Minibinder Design Against a Streptomyces DUF4259 Protein

Our target is a DUF4259 domain-containing protein from Streptomyces: MGSWGTNIFESDETLDLLDEFTEAEDATTALQIVETALASAASYDEVMEASVGARAVAAGAIVAESCQPGSLAAFGAVETEGPRIFATDELIQLALRAVDAAWGPDSEWMDLWIESGDELEYAARIEKIRNALNSQNSRIRD

Our starting minibinder is: SEEEAANDAKYEAYMAELREAARNAKSGGERERLNTEMEELEIFHEFRKNPGAKKEYRARSRRRRQ

In silico complex, binder last:
């Protein structure tokens, strides 16, 4: 809804999640914020509300930063300081599932981008999130 | 319309880019992910061109969940 570009952190809803993360009291709270947003999207069993989808994409981008430092800045975040979280394999897989749900045919977040005509530009951003989340697998292979 | 034709051209160009990436994928996992993305974009493009398709997809998806 409130967006001024096609980058991940150029929308009100995604910045709200990032602010919650960066303002968290400690790493445990920051991780809970990210996990809750991801779990809500990954377990959504009806047409996903746009706010749930936006928060899942933002949380996925935050996990991507742990996998590939510099990701938040590349995704348009101006303030990138915040608690450190460790992206376990389980968290990475949850993020991939959540992002796929939020950027899928049953998501009102996706609807907004189709309606604006920017779905292809946004899909390219989503692919960059997926690439960062998968970067640990790439590094494991020789 | 001119706008519809421009969007179709943009769609075809991006799909061609993804097909090339899939052809050059370094692993079966990467290729499958790209194929899945292409399948999703086909669905999104259909939703744009045919609003009834979105309603039917979501009704079908809801039935599968129940």
């Amino acid at each position: 809804m409130g967006s001024w570009g096609t980058n991940i952190f150029e929308s009100d809803e995604t910045l709200d999640l990032l602010d919650e993360f960066t303002e968290a009291e400690d790493a445990t709270t920051a991780l809970q914020i990210v996990e809750t947003a991801l779990a809500s999207a990954a377990s959504y069993d009806e047409v996903m509300e746009a706010s749930v989808g936006a928060r899942a994409v933002a949380a996925g981008a935050i996990v991507a930063e742990s996998c590939q430092p510099g990701s938040l800045a590349a995704f348009g975040a101006v303030e990138t300081e915040g608690p450190r979280i460790f992206a376990t394999d389980e968290l990475i897989q949850l993020a991939l599932r959540a992002v796929d749900a939020a950027w899928g045919p049953d998501s009102e977040w996706m609807d907004l981008w189709i309606e604006s005509g920017d779905e292809l530009e946004y899909a390219a951003r989503i692919e960059k999130i997926r690439n960062a989340l998968n970067s640990q697998n790439s590094r494991i292979r020789d | 319309s001119e706008e519809e034709a421009a969007n179709d051209a943009k769609y075809e160009a991006y799909m061609a880019e993804l097909r090339e990436a899939a052809r050059n994928a370094k692993s079966g996992g990467e290729r499958e992910r790209l194929n899945t993305e292409m399948e999703e974009l086909e669905i999104f493009h259909e939703f744009r061109k045919n609003p009834g398709a979105k309603k039917e997809y979501r009704a079908r998806s809801r039935r599968r969940r129940q």

All structures and binding effects here are computed estimates, and none has been tested experimentally.

We begin with K54R, in the binder's third helix, where K54 forms a salt bridge with the target's D111. Modeling suggests poorer binding. The mutant cannot be placed reliably on the target, so we keep lysine. Arginine has the same charge, which hints that size or shape also matters here.

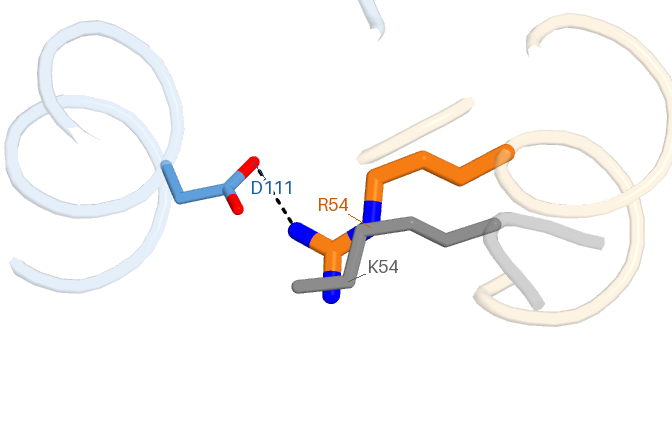
K54R beside target D111, with the old side chain gray, the new one orange and target residues blue. Throughout, dashed lines are the polar contacts of just the one model drawn; a bond that most other predictions lack is treated as absent in the text.

One turn along is R58L. R58 lies against target V47 and D106, hydrogen bonds to the backbone of P105 and S107, and pairs with D111. With leucine in place, the binder is predicted to bind worse. Its position is uncertain, but leucine's side chain can supply neither hydrogen bonds nor charge, a likely reason. R58 stays.

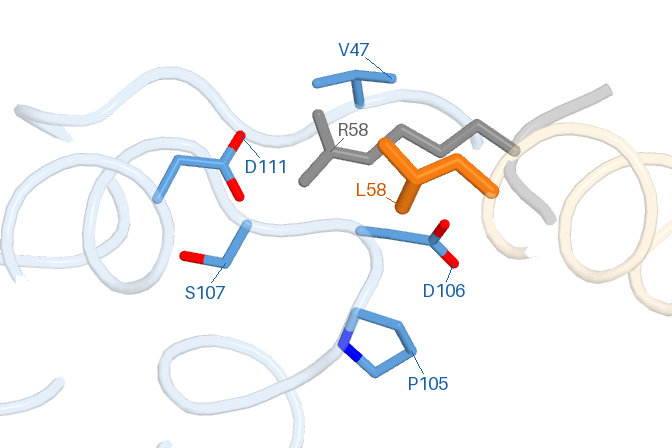
R58L with target V47, P105, D106, S107 and D111.

Now E37M, in the second helix, where E37 sits near another negative charge, the target's E127. Predicted affinity increases. Methionine rests against target A123 and E127, probably replacing repulsion with useful packing. Elsewhere, binder L41 reaches target L120, though binder I43 leaves target P105. This mutant becomes the parent sequence, the one that further swaps build on and are compared with.

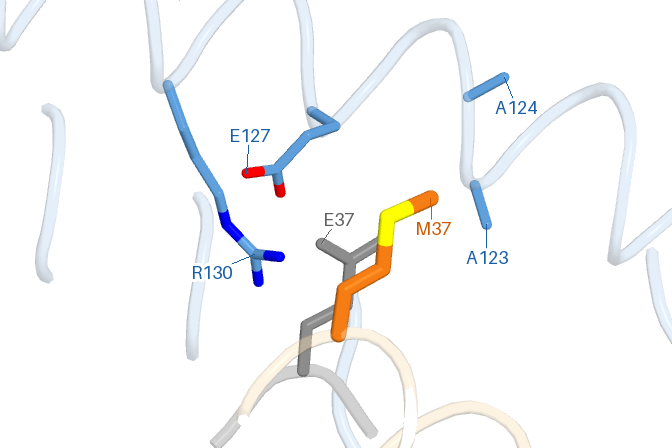
E37M with target A123, A124, E127 and R130.

F47W changes a second-helix ring that touches target P105 and M110. Against the parent sequence, it is predicted to make a much poorer binder. No dependable arrangement emerges; perhaps the larger ring does not fit. We keep F47.

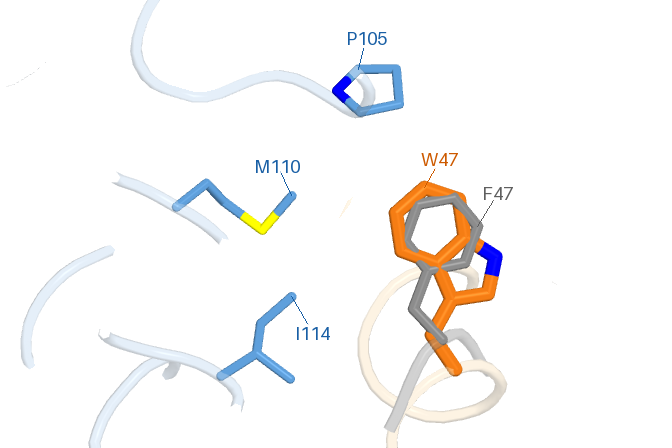
F47W with target P105, M110 and I114.

Nearby is F44L. F44 nestles among target W103, G104, P105, M110 and I114. The calculation suggests far poorer binding, and the swap is dropped. The model cannot settle on a complex, but leucine may be too small to cover this largely nonpolar patch.

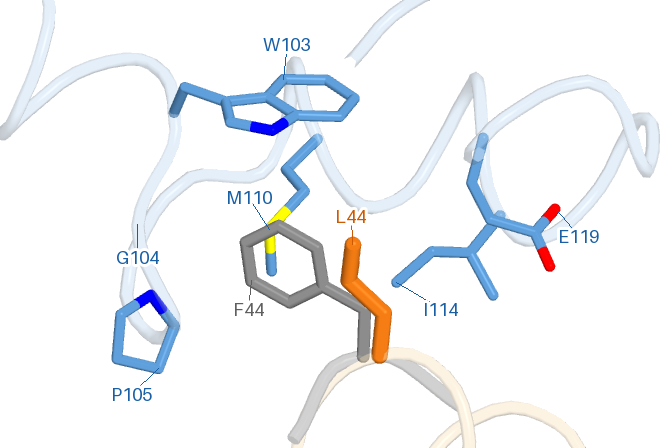
F44L with target W103, G104, P105, M110, I114 and E119.

K54E reverses the charge of the lysine paired with target D111. With this swap, the binder is expected to bind much worse. We have no trustworthy structure to inspect, though repulsion between glutamate and aspartate is a natural explanation. Lysine remains.

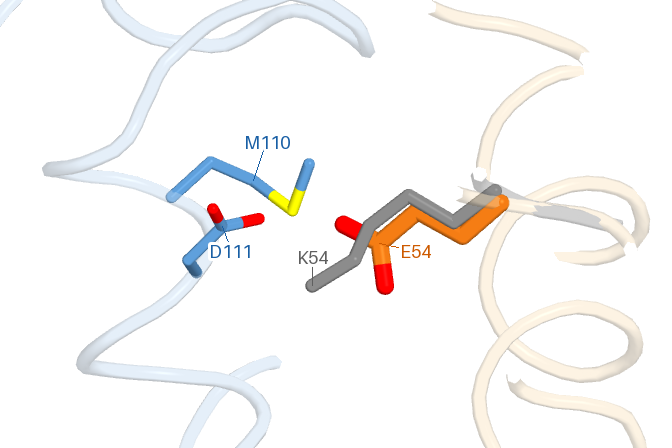
K54E laid onto the earlier design's pose, with target M110 and D111.

F47M puts a flexible chain in place of the ring against target P105 and M110. Predicted affinity decreases. Methionine touches both residues still, so the contacts alone do not explain it. Binder R48 and R62 gain salt bridges, while binder F44 loses target P105. The ring may brace this area better, and we keep it.

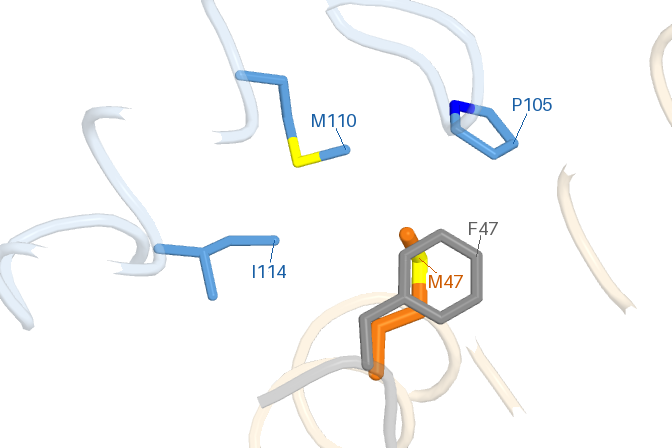
F47M with target P105, M110 and I114.

In the third helix we try Y57L, where tyrosine leans on target P105. The prediction is a much poorer binder than the parent sequence, with no clear docking position. Aromatic rings stack well against proline, and leucine probably cannot reproduce that fit. Y57 stays.

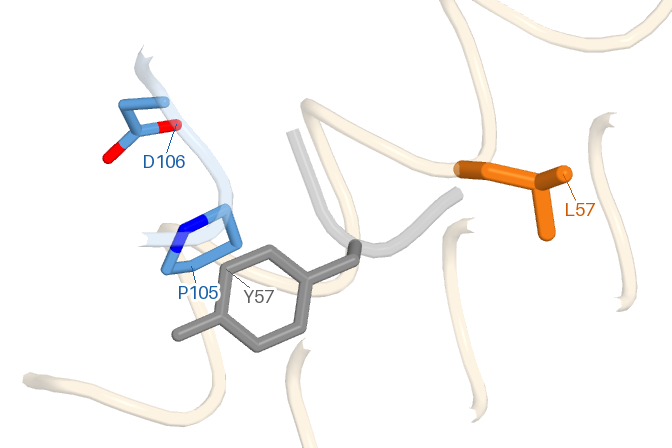
Y57L with target P105 and D106.

G28K changes a second-helix glycine that has no lasting contact with the target. Modeling suggests essentially unchanged binding. Lysine finds no steady partner either, presumably why it matters so little, and the swap is not kept.

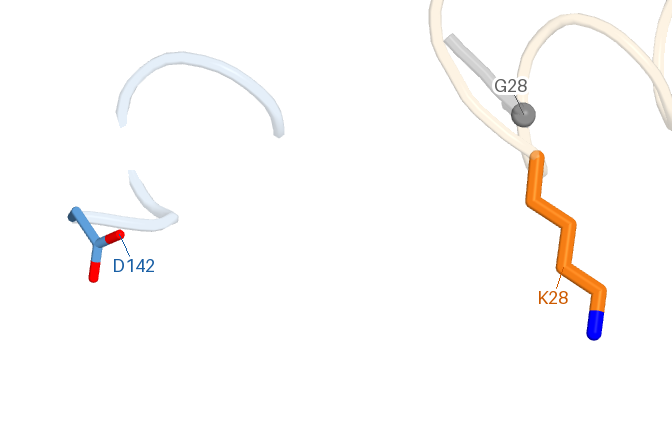
G28K with target D142.

Farther along that helix is E40R. E40 forms a salt bridge with target R130 but also lies near the negative D100. With arginine there, the binder is predicted to bind much better. R40 pairs with D100, hydrogen bonds to its backbone, and lies along target W103, G104 and P105. Binder I43 regains P105, and binder R48 pairs with target E119. Turning repulsion into attraction, with added packing, apparently outweighs losing R130. E40R joins E37M in the parent sequence.

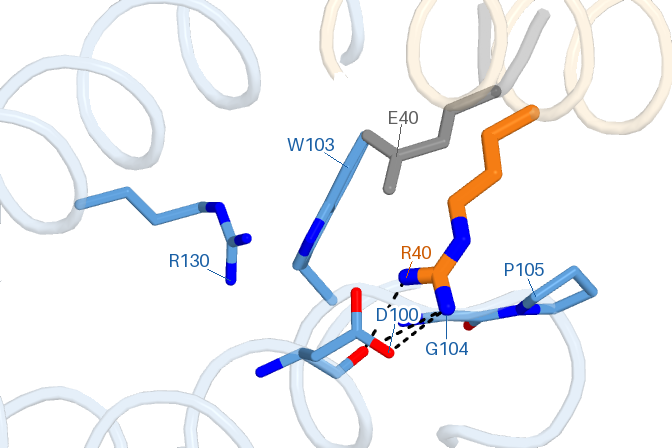
E40R with target D100, W103, G104, P105 and R130.

Next comes F47L, at a ring that now rests on target P105. Predicted affinity falls sharply. Leucine only grazes target I114, and binder I43 also loses P105. With tryptophan, methionine and leucine all faring worse, phenylalanine's particular size and flat shape seem to matter, so it stays.

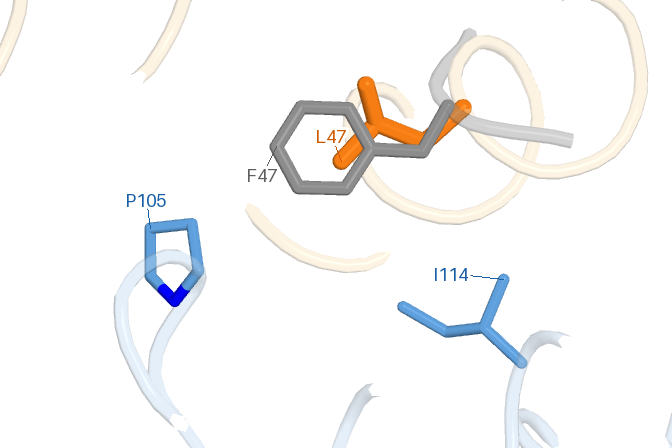
F47L with target P105 and I114.

R58N shortens the arginine that contacts target V47, D106, D111 and the P105 backbone. It is predicted to leave a far poorer binder than the parent sequence. Asparagine retains only V47, although binder K54 picks up a bond to the P105 backbone. Polarity without reach or charge seems insufficient, and we keep arginine.

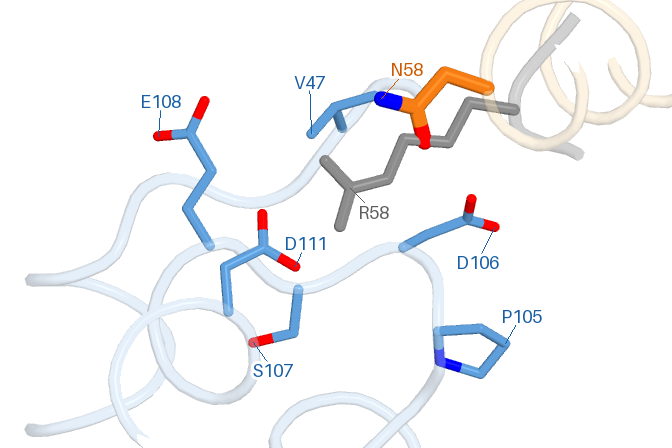
R58N with target V47, P105, D106, S107, E108 and D111.

R33N replaces a second-helix arginine that pairs with target E127. The calculation suggests about the same binding. Asparagine hydrogen bonds to target R130 instead, while binder R40 loses its salt bridge to target D100 and its contact with P105. The changes may offset one another, or the E127 pairing may contribute little. The parent sequence stands.

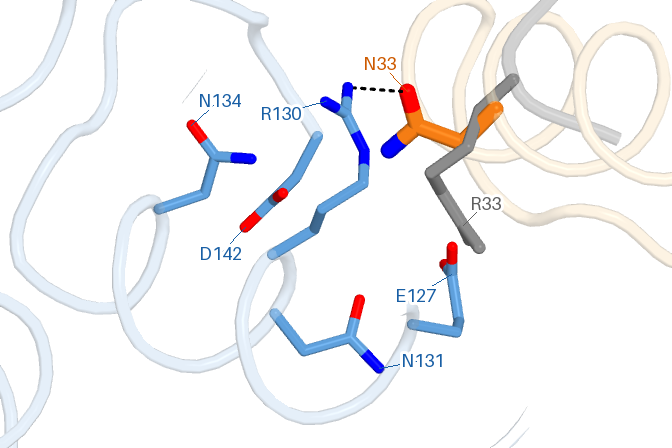
R33N with target E127, R130, N131 and N134.

R58F puts an aromatic ring in place of the arginine linking target D111 and the P105 backbone. With it, the binder is expected to bind much worse. Phenylalanine touches target V47, P105 and D106, but both polar links vanish, and binder R65 loses its bond to the target's D45 backbone. As with leucine and asparagine, the missing long, charged side chain is the likely cause. R58 stays.

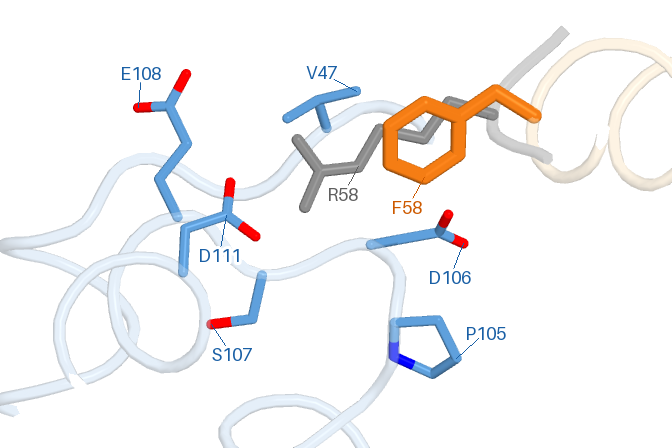
R58F with target V47, P105, D106, S107, E108 and D111.

Over in the first helix is N7H, where asparagine just brushes target G117. Predicted affinity increases. Histidine settles against G117 and hydrogen bonds to target E119, which loses its salt bridge with binder R48. The ring probably fills this edge of the interface better while still offering a polar partner. We carry N7H into the parent sequence.

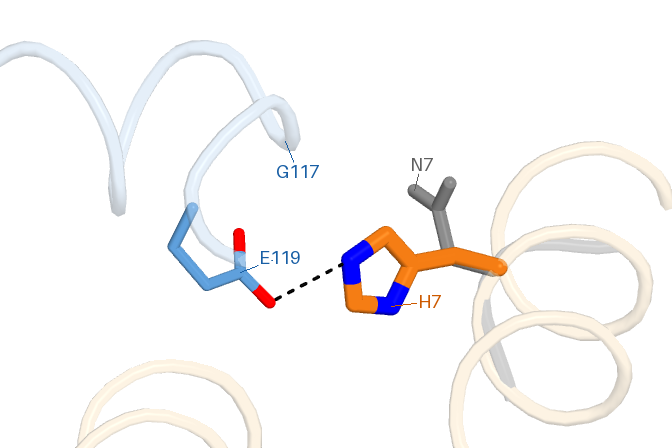
N7H with target G117 and E119.

F44Y adds a hydroxyl to the ring lying among target W103, G104, P105, M110, I114 and E119. Against the parent sequence, predicted binding is about unchanged. Tyrosine keeps those contacts and adds a hydrogen bond to the W103 backbone, perhaps only repaying the cost of taking its hydroxyl out of water. Considering leucine's result, the ring seems to be what counts. We keep F44.

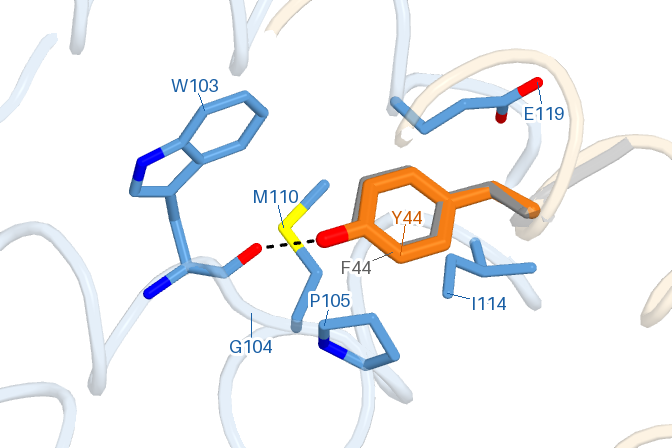
F44Y with target W103, G104, P105, M110, I114 and E119.

K54F replaces a lysine that now forms salt bridges with both target D111 and E115. Modeling suggests much poorer binding, and lysine is retained. Phenylalanine still touches D111 but can pair with neither acid, and binder I43 loses target P105. Taken with arginine and glutamate, this suggests the site needs both positive charge and lysine's slender shape.

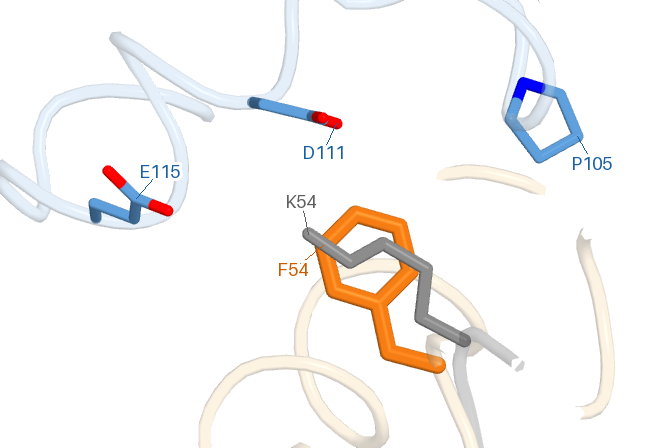
K54F with target P105, D111 and E115.

The best design overall carries N7H, E37M and E40R. It is predicted to bind far better than the start, with a confidently modeled interface, and its sequence is: SEEEAAHDAKYEAYMAELREAARNAKSGGERERLNTMMERLEIFHEFRKNPGAKKEYRARSRRRRQ

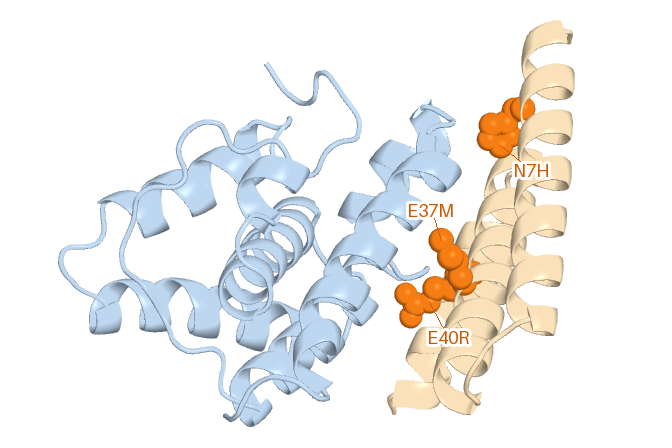
The final complex, with the target pale blue, the binder pale orange and the changed side chains as orange spheres.

So what does this target want? The predictions favor aromatic rings over its patch around P105, M110 and I114: phenylalanine or tyrosine at binder position 44, phenylalanine at 47 and tyrosine at 57. Around those rings, they favor positive side chains matched to the target's acids: binder R40 for D100, binder K54 for D111 and E115, and binder R58 for D106, D111 and the P105 backbone.

Toward the edges, they favor methionine at binder position 37, against target W103, A123 and E127, and histidine at 7, against target G117 and E119. Binder positions 28 and 33 tolerate the swaps tried, though the evidence there is limited.

The predictions argue against placing acids beside the target's acids, trading the central rings for aliphatic chains, or removing the charge at binder positions 54 and 58. Even similar side chains need care, since both arginine at 54 and tryptophan at 47 are predicted to weaken binding.